Designing a minibinder against an insect 6-phosphogluconolactonase

The binder covers a largely hydrophobic surface on an insect 6-phosphogluconolactonase, made of a beta strand and the helices on either side. No binding was measured: all structures and outcomes here are computed predictions.

Target: MTTIVVNDEQELVTKLASKIEKIANDAIENRGKFYVGFSAEEAAKDYTEKLTKAFGSEDFVFDLLLLGMGPDGHTCSLFPGHPLLDETKLKVAPITDSPKFPPERITLTFPTINKARNCLFAICGSSKADMIKRILKDNDDSVPARRVKPHSGSLYWVLDQHSAKNL

Starting binder: KRGRFEADFYQMFAIVKAKKAVPMAKRFLVMAVKIELHGDDVDDDELEELEELLESMQRDKDIEVVLAEQ

A model of the two together, with the target as the first chain:
């Protein structure tokens, strides 16, 4: 796990761009393609069939997942206390009772997220600072975003000074 | 404007098949993250730029885009 703290959003964007470029070029050089996902918070329907076709198999190994995190520590549509946190088989799952509107969403599951070669959280703002401390300093495993632990991949936290203020 | 690009984000997956297409994909991904960081304060010009970048990626033969449907 690598934590990168920058001064502001502009430096965060610059660091993010550098990481994306390096990971993409490495993936293409080594494996011929760069599979990237941007999945923060969004409702989606019937996404599994499209992903299976695009990957050419049901084995969804992303080279890079760009992840967001809510102030409650959720990532994708994996919310604190939700039964989907315990999903071990589905790669993409519907959720119909999301506490954040809209209630019907589709989400990547931890099996898919944790198979990724690189996961990156880009987080700004003081509203995230308490949760960042819970994840990175207090090691609170009840927080969904802390359960992002790539099995064979790298995990990056790119933070501005405001989101990192309690570290 | 499309609801897809508003404050609650969308899911997008892409396959970049050549290094020459990486700069365009990078521009889109960076803009998408910026929009997520801004949350409800997203500028209409930023949303328009993101949509233009998405359309450019969809036309590129070295990029395959997979979008979530609403």
């Amino acid at each position: 796990m690598t934590t990168i703290v920058v001064n502001d959003e502009q430096e965060l964007v610059t660091k993010l761009a550098s990481k994306i470029e390096k990971i993409a070029n490495d993936a293409i050089e080594n494996r011929g393609k760069f599979y990237v996902g941007f999945s923060a918070e969004e409702a989606a329907k019937d996404y599994t069939e499209k992903l299976t076709k695009a990957f050419g198999s049901e084995d969804f190994v992303f080279d890079l997942l760009l992840l967001g995190m809510g102030p409650d520590g959720h990532t994708c549509s994996l919310f604190p206390g939700h039964p989907l946190l315990d999903e071990t088989k589905l790669k993409v799952a519907p959720i119909t009772d999301s506490p954040k509107f809209p209630p019907e969403r589709i989400t990547l599951t931890f099996p898919t997220i944790n198979k990724a070669r690189n996961c990156l959280f880009a987080i700004c703002g003081s509203s995230k600072a308490d949760m960042i401390k819970r994840i990175l300093k207090d090691n609170d495993d009840s927080v969904p975003a802390r359960r992002v632990k790539p099995h064979s991949g790298s995990l990056y936290w790119v933070l501005d000074q405001h989101s990192a203020k309690n570290l | 404007k499309r609801g897809r690009f508003e404050a609650d984000f969308y899911q997008m997956f892409a396959i970049v098949k050549a290094k020459k297409a990486v700069p365009m994909a990078k521009r889109f991904l960076v803009m998408a993250v910026k929009i997520e960081l801004h949350g409800d304060d997203v500028d209409d010009d930023e949303l328009e730029e993101l949509e233009e970048l998405l359309e450019s990626m969809q036309r590129d033969k070295d990029i395959e885009v997979v979008l979530a449907e609403q």

The binder's first strand pairs with the target strand running from Phe34 to Ser39. Its first helix lies along the target helix carrying Val13 and Ile20, and its second strand meets the helix carrying Tyr47 and Ala54. Every edit is to the binder. Each mutant is built on and compared with the reference, the best design so far.

Problem: Met12, in the first strand, pairs its backbone with target Phe38. Is the predicted effect of Met12→Val beneficial, detrimental or neutral?

Solution: Neutral, so the reference stays. Valine keeps the backbone hydrogen bond, which probably matters more here than the side chain.

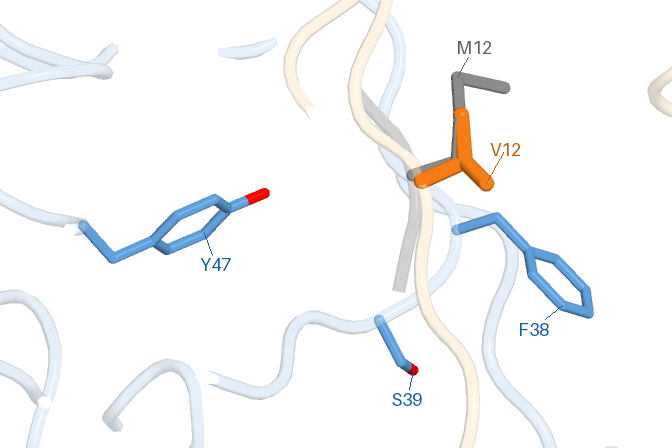
Met12→Val near target Phe38, Ser39 and Tyr47, with the old side chain gray, the new one orange and target residues blue. Only one of the repeated predictions is pictured each time, with dashes for its possible hydrogen bonds; the text follows the consensus of the predictions, so the two can differ.

Problem: Val66, in the second strand, rests against target Tyr47 and Lys50. Is Val66→Tyr likely to harm binding?

Solution: No, it is predicted to help, and this mutant becomes the reference. Tyrosine touches target Ala54 instead, as binder Phe13 now also does. The larger ring may fit better against this helix.

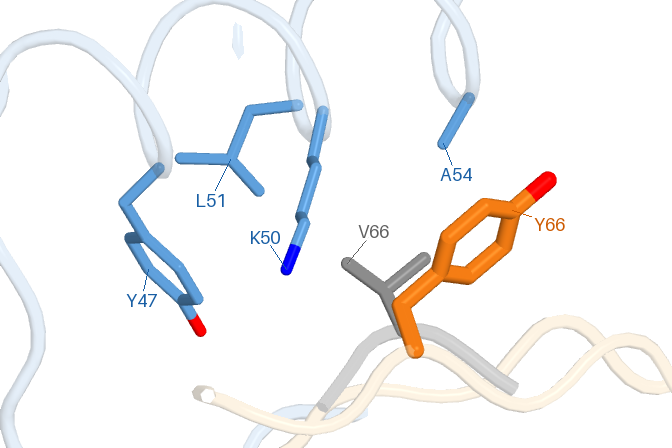
Val66→Tyr near target Tyr47, Lys50 and Ala54.

Problem: Phe13, in the first strand, sits among target Tyr47, Lys50, Leu51, Ala54 and Phe62. What does Phe13→Leu do to predicted binding?

Solution: It impairs it. Leucine keeps target Leu51 and Phe62 and adds Tyr35 and Phe55, but loses the others. A flat ring probably fills this pocket better.

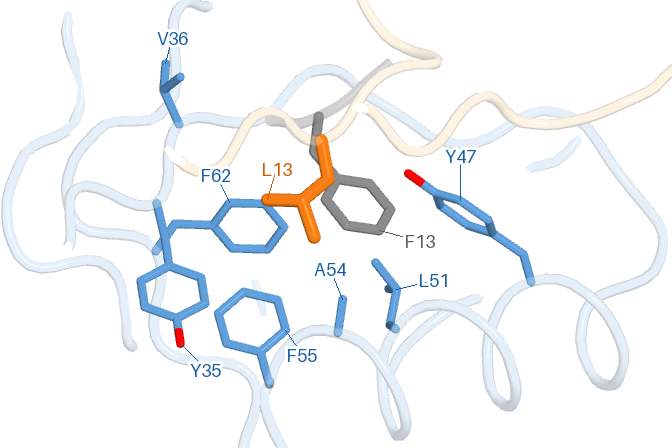
Phe13→Leu near target Tyr47, Leu51 and Phe62.

Problem: Lys17, in the loop after the first strand, touches target Lys33. Which predicted label fits Lys17→Leu: beneficial, detrimental or neutral?

Solution: Detrimental. Leucine touches the same residue, so the contacts do not explain the loss.

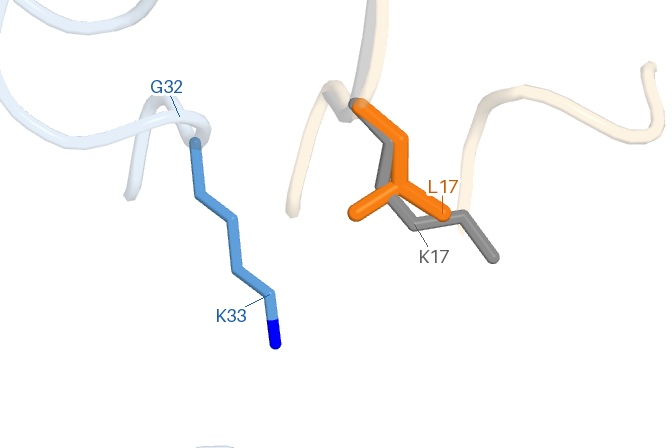
Lys17→Leu near target Gly32 and Lys33.

Problem: Val30, in the first helix, meets target Val13, Leu16 and Ala17, while terminal Gln70 has no steady partner. Is Val30→Ile + Gln70→Ala likely to be harmful?

Solution: Yes, binding is predicted to weaken. Isoleucine keeps the same partners and alanine only grazes target Lys45. Crowding between the helices is possible, but neither edit is tested alone.

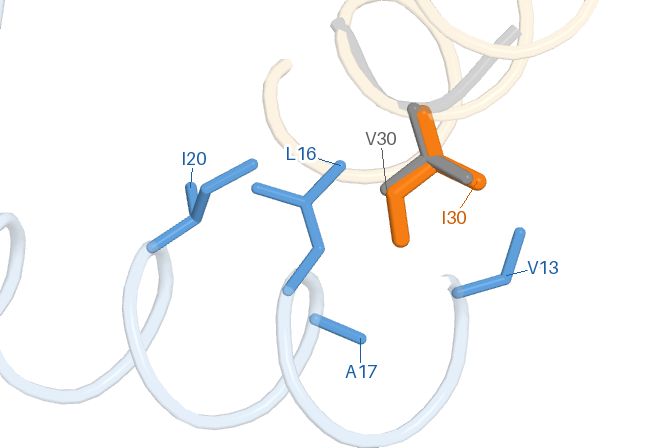
Val30→Ile near target Val13, Leu16 and Ala17.

Problem: Gln11, in the first strand, touches target Ser39, Ala40 and Glu41, hydrogen bonding to the Glu41 backbone. How does Gln11→Trp affect predicted binding?

Solution: It weakens it. Tryptophan lies against target Ser39, Tyr47 and Leu108, and the hydrogen bond disappears. The new packing apparently cannot replace a polar contact with the loop.

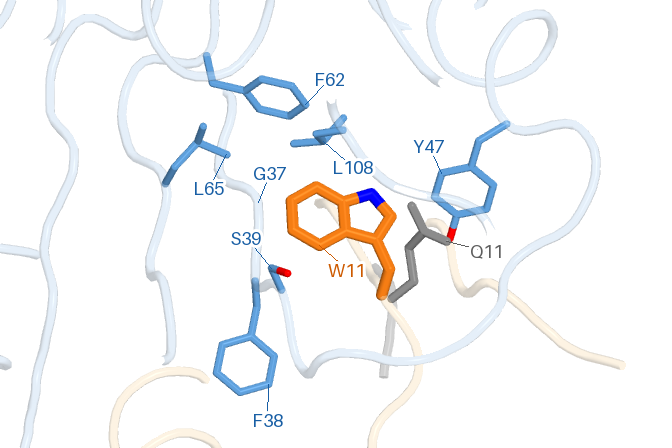
Gln11→Trp near target Ser39, Tyr47 and Leu108.

Problem: Binder Phe13 occupies the pocket around target Tyr47, Leu51 and Phe62. Is Phe13→Tyr predicted to be beneficial, detrimental or neutral?

Solution: Detrimental. Tyrosine keeps those partners but trades target Lys50 and Ala54 for Gly37 and Leu108. Its hydroxyl may be hard to accommodate in such oily surroundings.

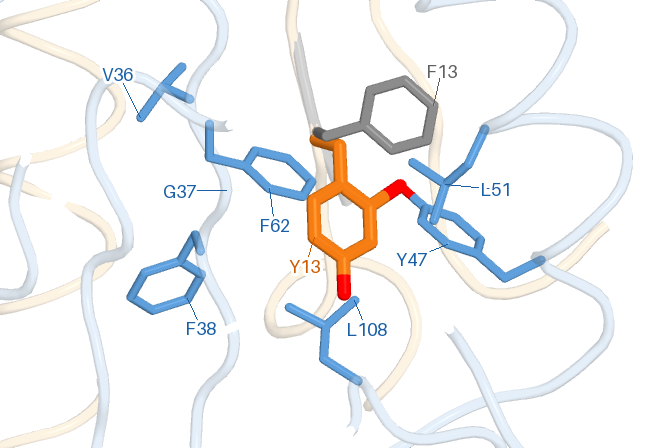
Phe13→Tyr near target Tyr47, Leu51, Phe62 and Leu108.

Problem: In the first helix, Leu29 contacts target Ile20, Val36 and Leu66, and Ala32 contacts target Phe38. Is Leu29→Gln + Ala32→Gly likely to hurt?

Solution: Yes, the predicted loss is large, and the binder can no longer be placed reliably. Glutamine brings polarity to a hydrophobic patch, while glycine tends to destabilize helices. Either or both could be responsible.

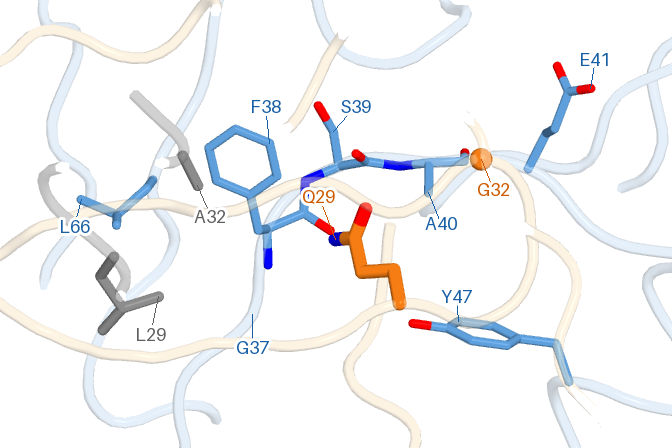
Leu29→Gln + Ala32→Gly, overlaid on the reference's pose, near target Phe38 and Leu66.

Problem: Binder Lys17 touches target Lys33, and Ala68, in the binder's tail, brushes target Glu41 and Glu42. What does Lys17→Glu + Ala68→His do to predicted binding?

Solution: It impairs it greatly. Glutamate still touches target Lys33, and histidine gains a hydrogen bond to target Glu42. These favorable-looking contacts explain neither the loss nor which edit causes it.

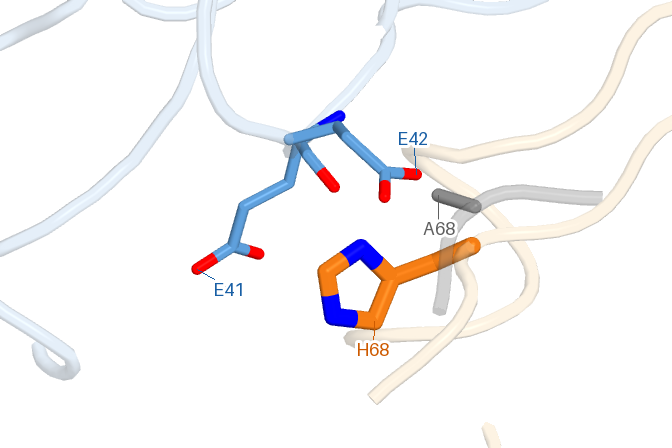
Ala68→His near target Glu41 and Glu42.

Problem: Binder Gln11 hydrogen bonds to the backbone of target Glu41. Is the predicted effect of Gln11→Met beneficial, detrimental or neutral?

Solution: Strongly detrimental. Methionine lies against target Tyr47 and Ile106, with a backbone hydrogen bond to Tyr47. Like tryptophan, it leaves target Glu41, suggesting that a polar side chain suits this position better.

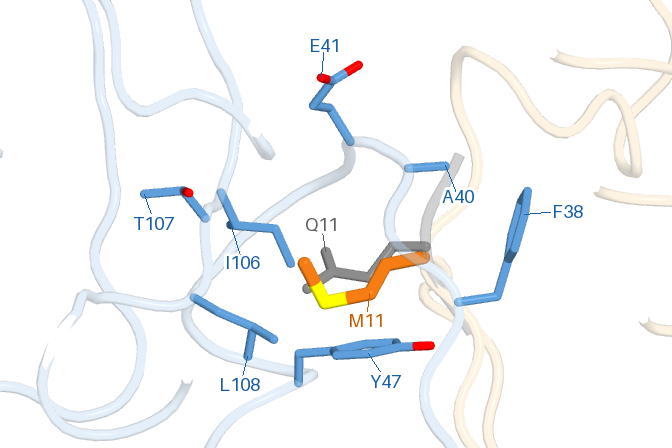
Gln11→Met near target Glu41, Tyr47 and Ile106.

Problem: Ala14, in the first strand, pairs with target Val36. Lys26, in the first helix, touches target Ala17 and Ile20 and forms a salt bridge with Glu21. Is Ala14→Arg + Lys26→Ile likely to be harmful?

Solution: Yes, predicted binding falls sharply. The backbone pairing survives and isoleucine touches the same residues, but the salt bridge is gone. That may contribute, although the bulky arginine could too.

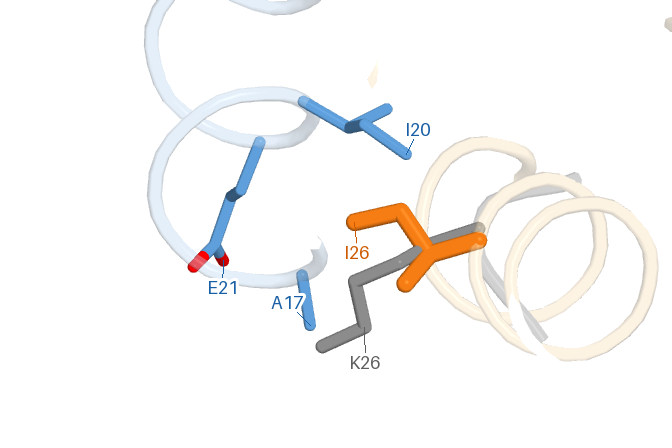
Lys26→Ile near target Ala17, Ile20 and Glu21.

Problem: Binder Leu29 nestles against target Ile20, Val36 and Leu66. How does Leu29→Ile affect predicted binding?

Solution: It has little effect, and the reference stays. Isoleucine keeps those partners and adds target Phe38, which binder Val33 stops touching. The patch seems to accept either hydrophobic shape.

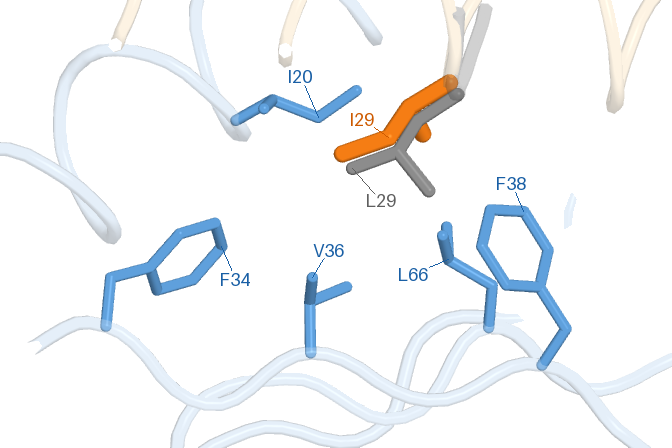
Leu29→Ile near target Ile20, Val36, Phe38 and Leu66.

Problem: Glu69, in the tail, only skims target Glu42 and Lys50. Which predicted label fits Glu69→Pro: beneficial, detrimental or neutral?

Solution: Detrimental. The faint contacts are unchanged and offer no explanation. Proline's rigid backbone or the lost negative charge might matter.

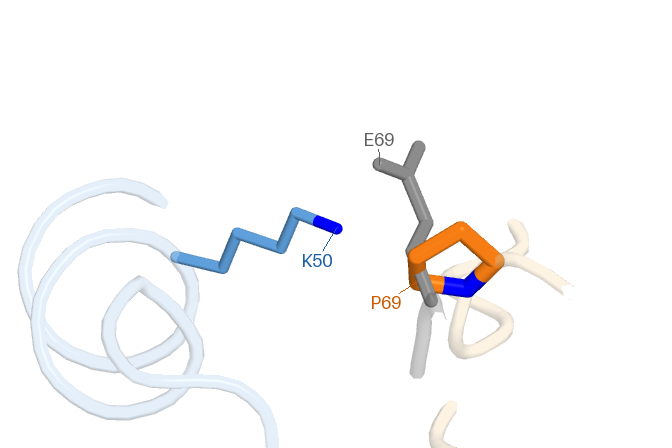
Glu69→Pro near target Lys50.

Problem: Binder Lys17 lies beside target Lys33. Is Lys17→Val likely to harm binding?

Solution: Yes, the predicted harm is large. The binder shifts: Val17 pairs with target Phe34, and binder Phe13 replaces Met12 as the backbone partner of target Phe38. The strand seems to have slipped into a poorer alignment. Lysine may help the loop keep its shape, which would also fit the other mutants here.

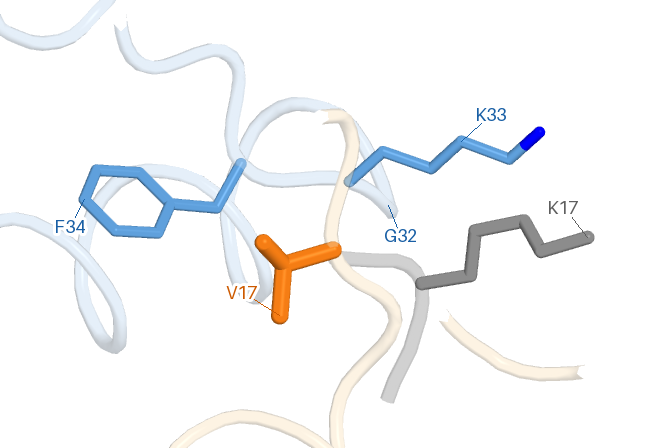
Lys17→Val near target Lys33 and Phe34.

Problem: Binder Tyr66 rests on target Ala54. What does Tyr66→Ile do to predicted binding?

Solution: It impairs it. Isoleucine touches target Tyr47, Lys50 and Ala54, while binder Phe13 loses Ala54. Reaching Ala54 is evidently not enough, and the ring may support its neighbors better than valine or isoleucine does.

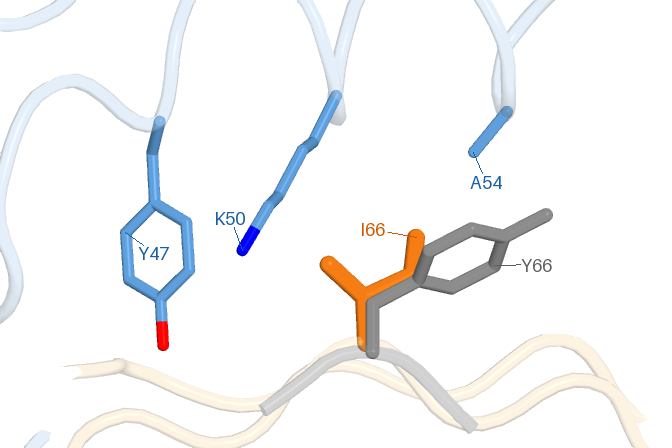
Tyr66→Ile near target Tyr47, Lys50 and Ala54.

Problem: Phe9, in the loop before the first strand, touches target Phe38. Leu37, late in the first helix, touches target Ile123 and Cys124. Is Phe9→His + Leu37→Asn predicted to be beneficial, detrimental or neutral?

Solution: Beneficial, and both edits enter the reference. Histidine has no lasting target contact, while asparagine hydrogen bonds to the backbone of target Ala122 and Cys124. Satisfying those backbone groups is a plausible reason, but the two edits' contributions cannot be separated.

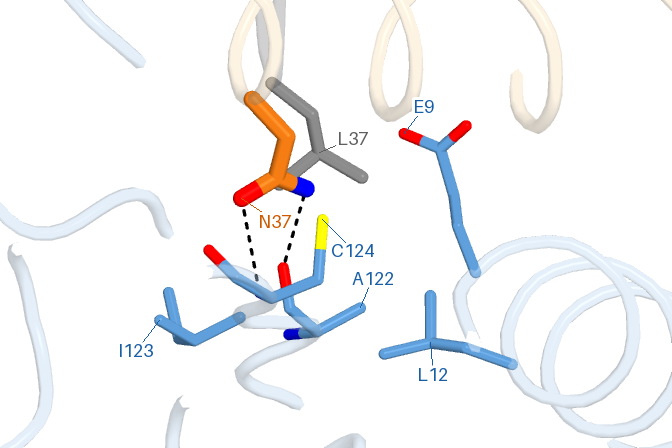
Leu37→Asn near target Ala122, Ile123 and Cys124.

Problem: In the new reference, Phe13 contacts target Tyr47, Leu51 and Phe62. Is Phe13→Val likely to hurt?

Solution: Yes, weaker binding is predicted. Valine keeps target Leu51 and Phe62 but loses Tyr47, probably leaving the pocket underfilled.

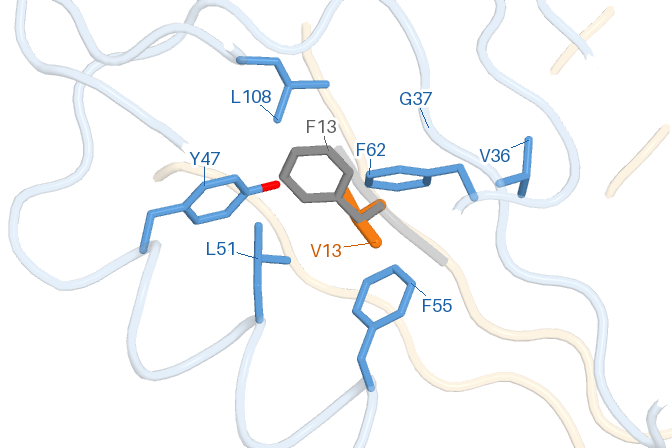
Phe13→Val near target Tyr47, Leu51 and Phe62.

Problem: Binder Phe13 fills that pocket, and Ile15, on the same face of the strand, touches target Lys33, Tyr35 and Ala54. How does Phe13→Val + Ile15→Val affect predicted binding?

Solution: It weakens it. Binder position 13 again loses target Tyr47, and position 15 loses target Ala54. Phe13→Val is unfavorable alone, so the second edit's own effect is unclear.

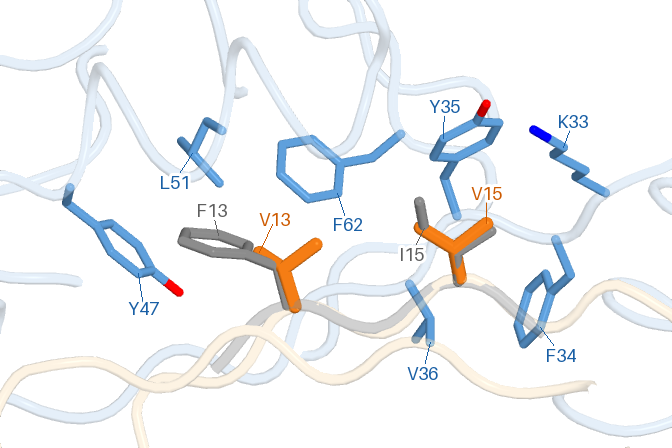
Phe13→Val + Ile15→Val near target Tyr35, Tyr47 and Leu51.

Problem: Glu36, in the first helix, leans on target Phe38. Is the predicted effect of Glu36→Arg beneficial, detrimental or neutral?

Solution: Neutral, so the reference stays. Arginine keeps target Phe38, touches Gly68 and hydrogen bonds to the backbone of Ser39, Leu66 and Leu67. The cost of burying and immobilizing a long, charged side chain may offset those bonds.

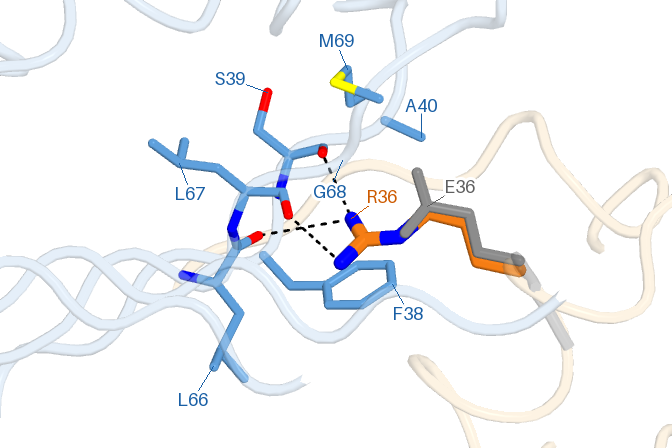
Glu36→Arg near target Phe38, Ser39, Leu66 and Leu67.

The best design carries Phe9→His + Leu37→Asn + Val66→Tyr. It is predicted to bind better than the start, with a confidently modelled interface.

Final binder: KRGRFEADHYQMFAIVKAKKAVPMAKRFLVMAVKIENHGDDVDDDELEELEELLESMQRDKDIEVYLAEQ

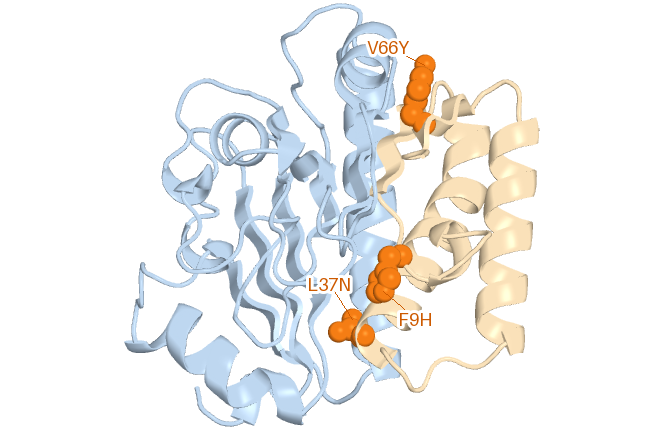
The final complex, with the target pale blue, the binder pale orange and side chains that differ from the start as orange spheres.

The predictions favor a binder whose residues 12, 14 and 16 pair their backbones with target Phe38, Val36 and Phe34. Binder position 13 does best with phenylalanine in the pocket of target Tyr47, Leu51 and Phe62, and position 66 with tyrosine near target Ala54. Along the binder's helix, leucine or isoleucine suits position 29, with Val30, Ala32 and Val33 completing the hydrophobic face.

Around this core, the predictions favor keeping binder Lys17 and Gln11, although the glutamine touches only target Glu42 in the final model. Binder Lys26, opposite target Glu21, and Asn37, beside the target Cys124 backbone, also look suitable, on evidence from paired edits alone. The changes to avoid are smaller or hydroxyl-bearing side chains at binder position 13, hydrophobic ones at 11 or 17, proline at 69, and glutamine at 29 combined with glycine at 32.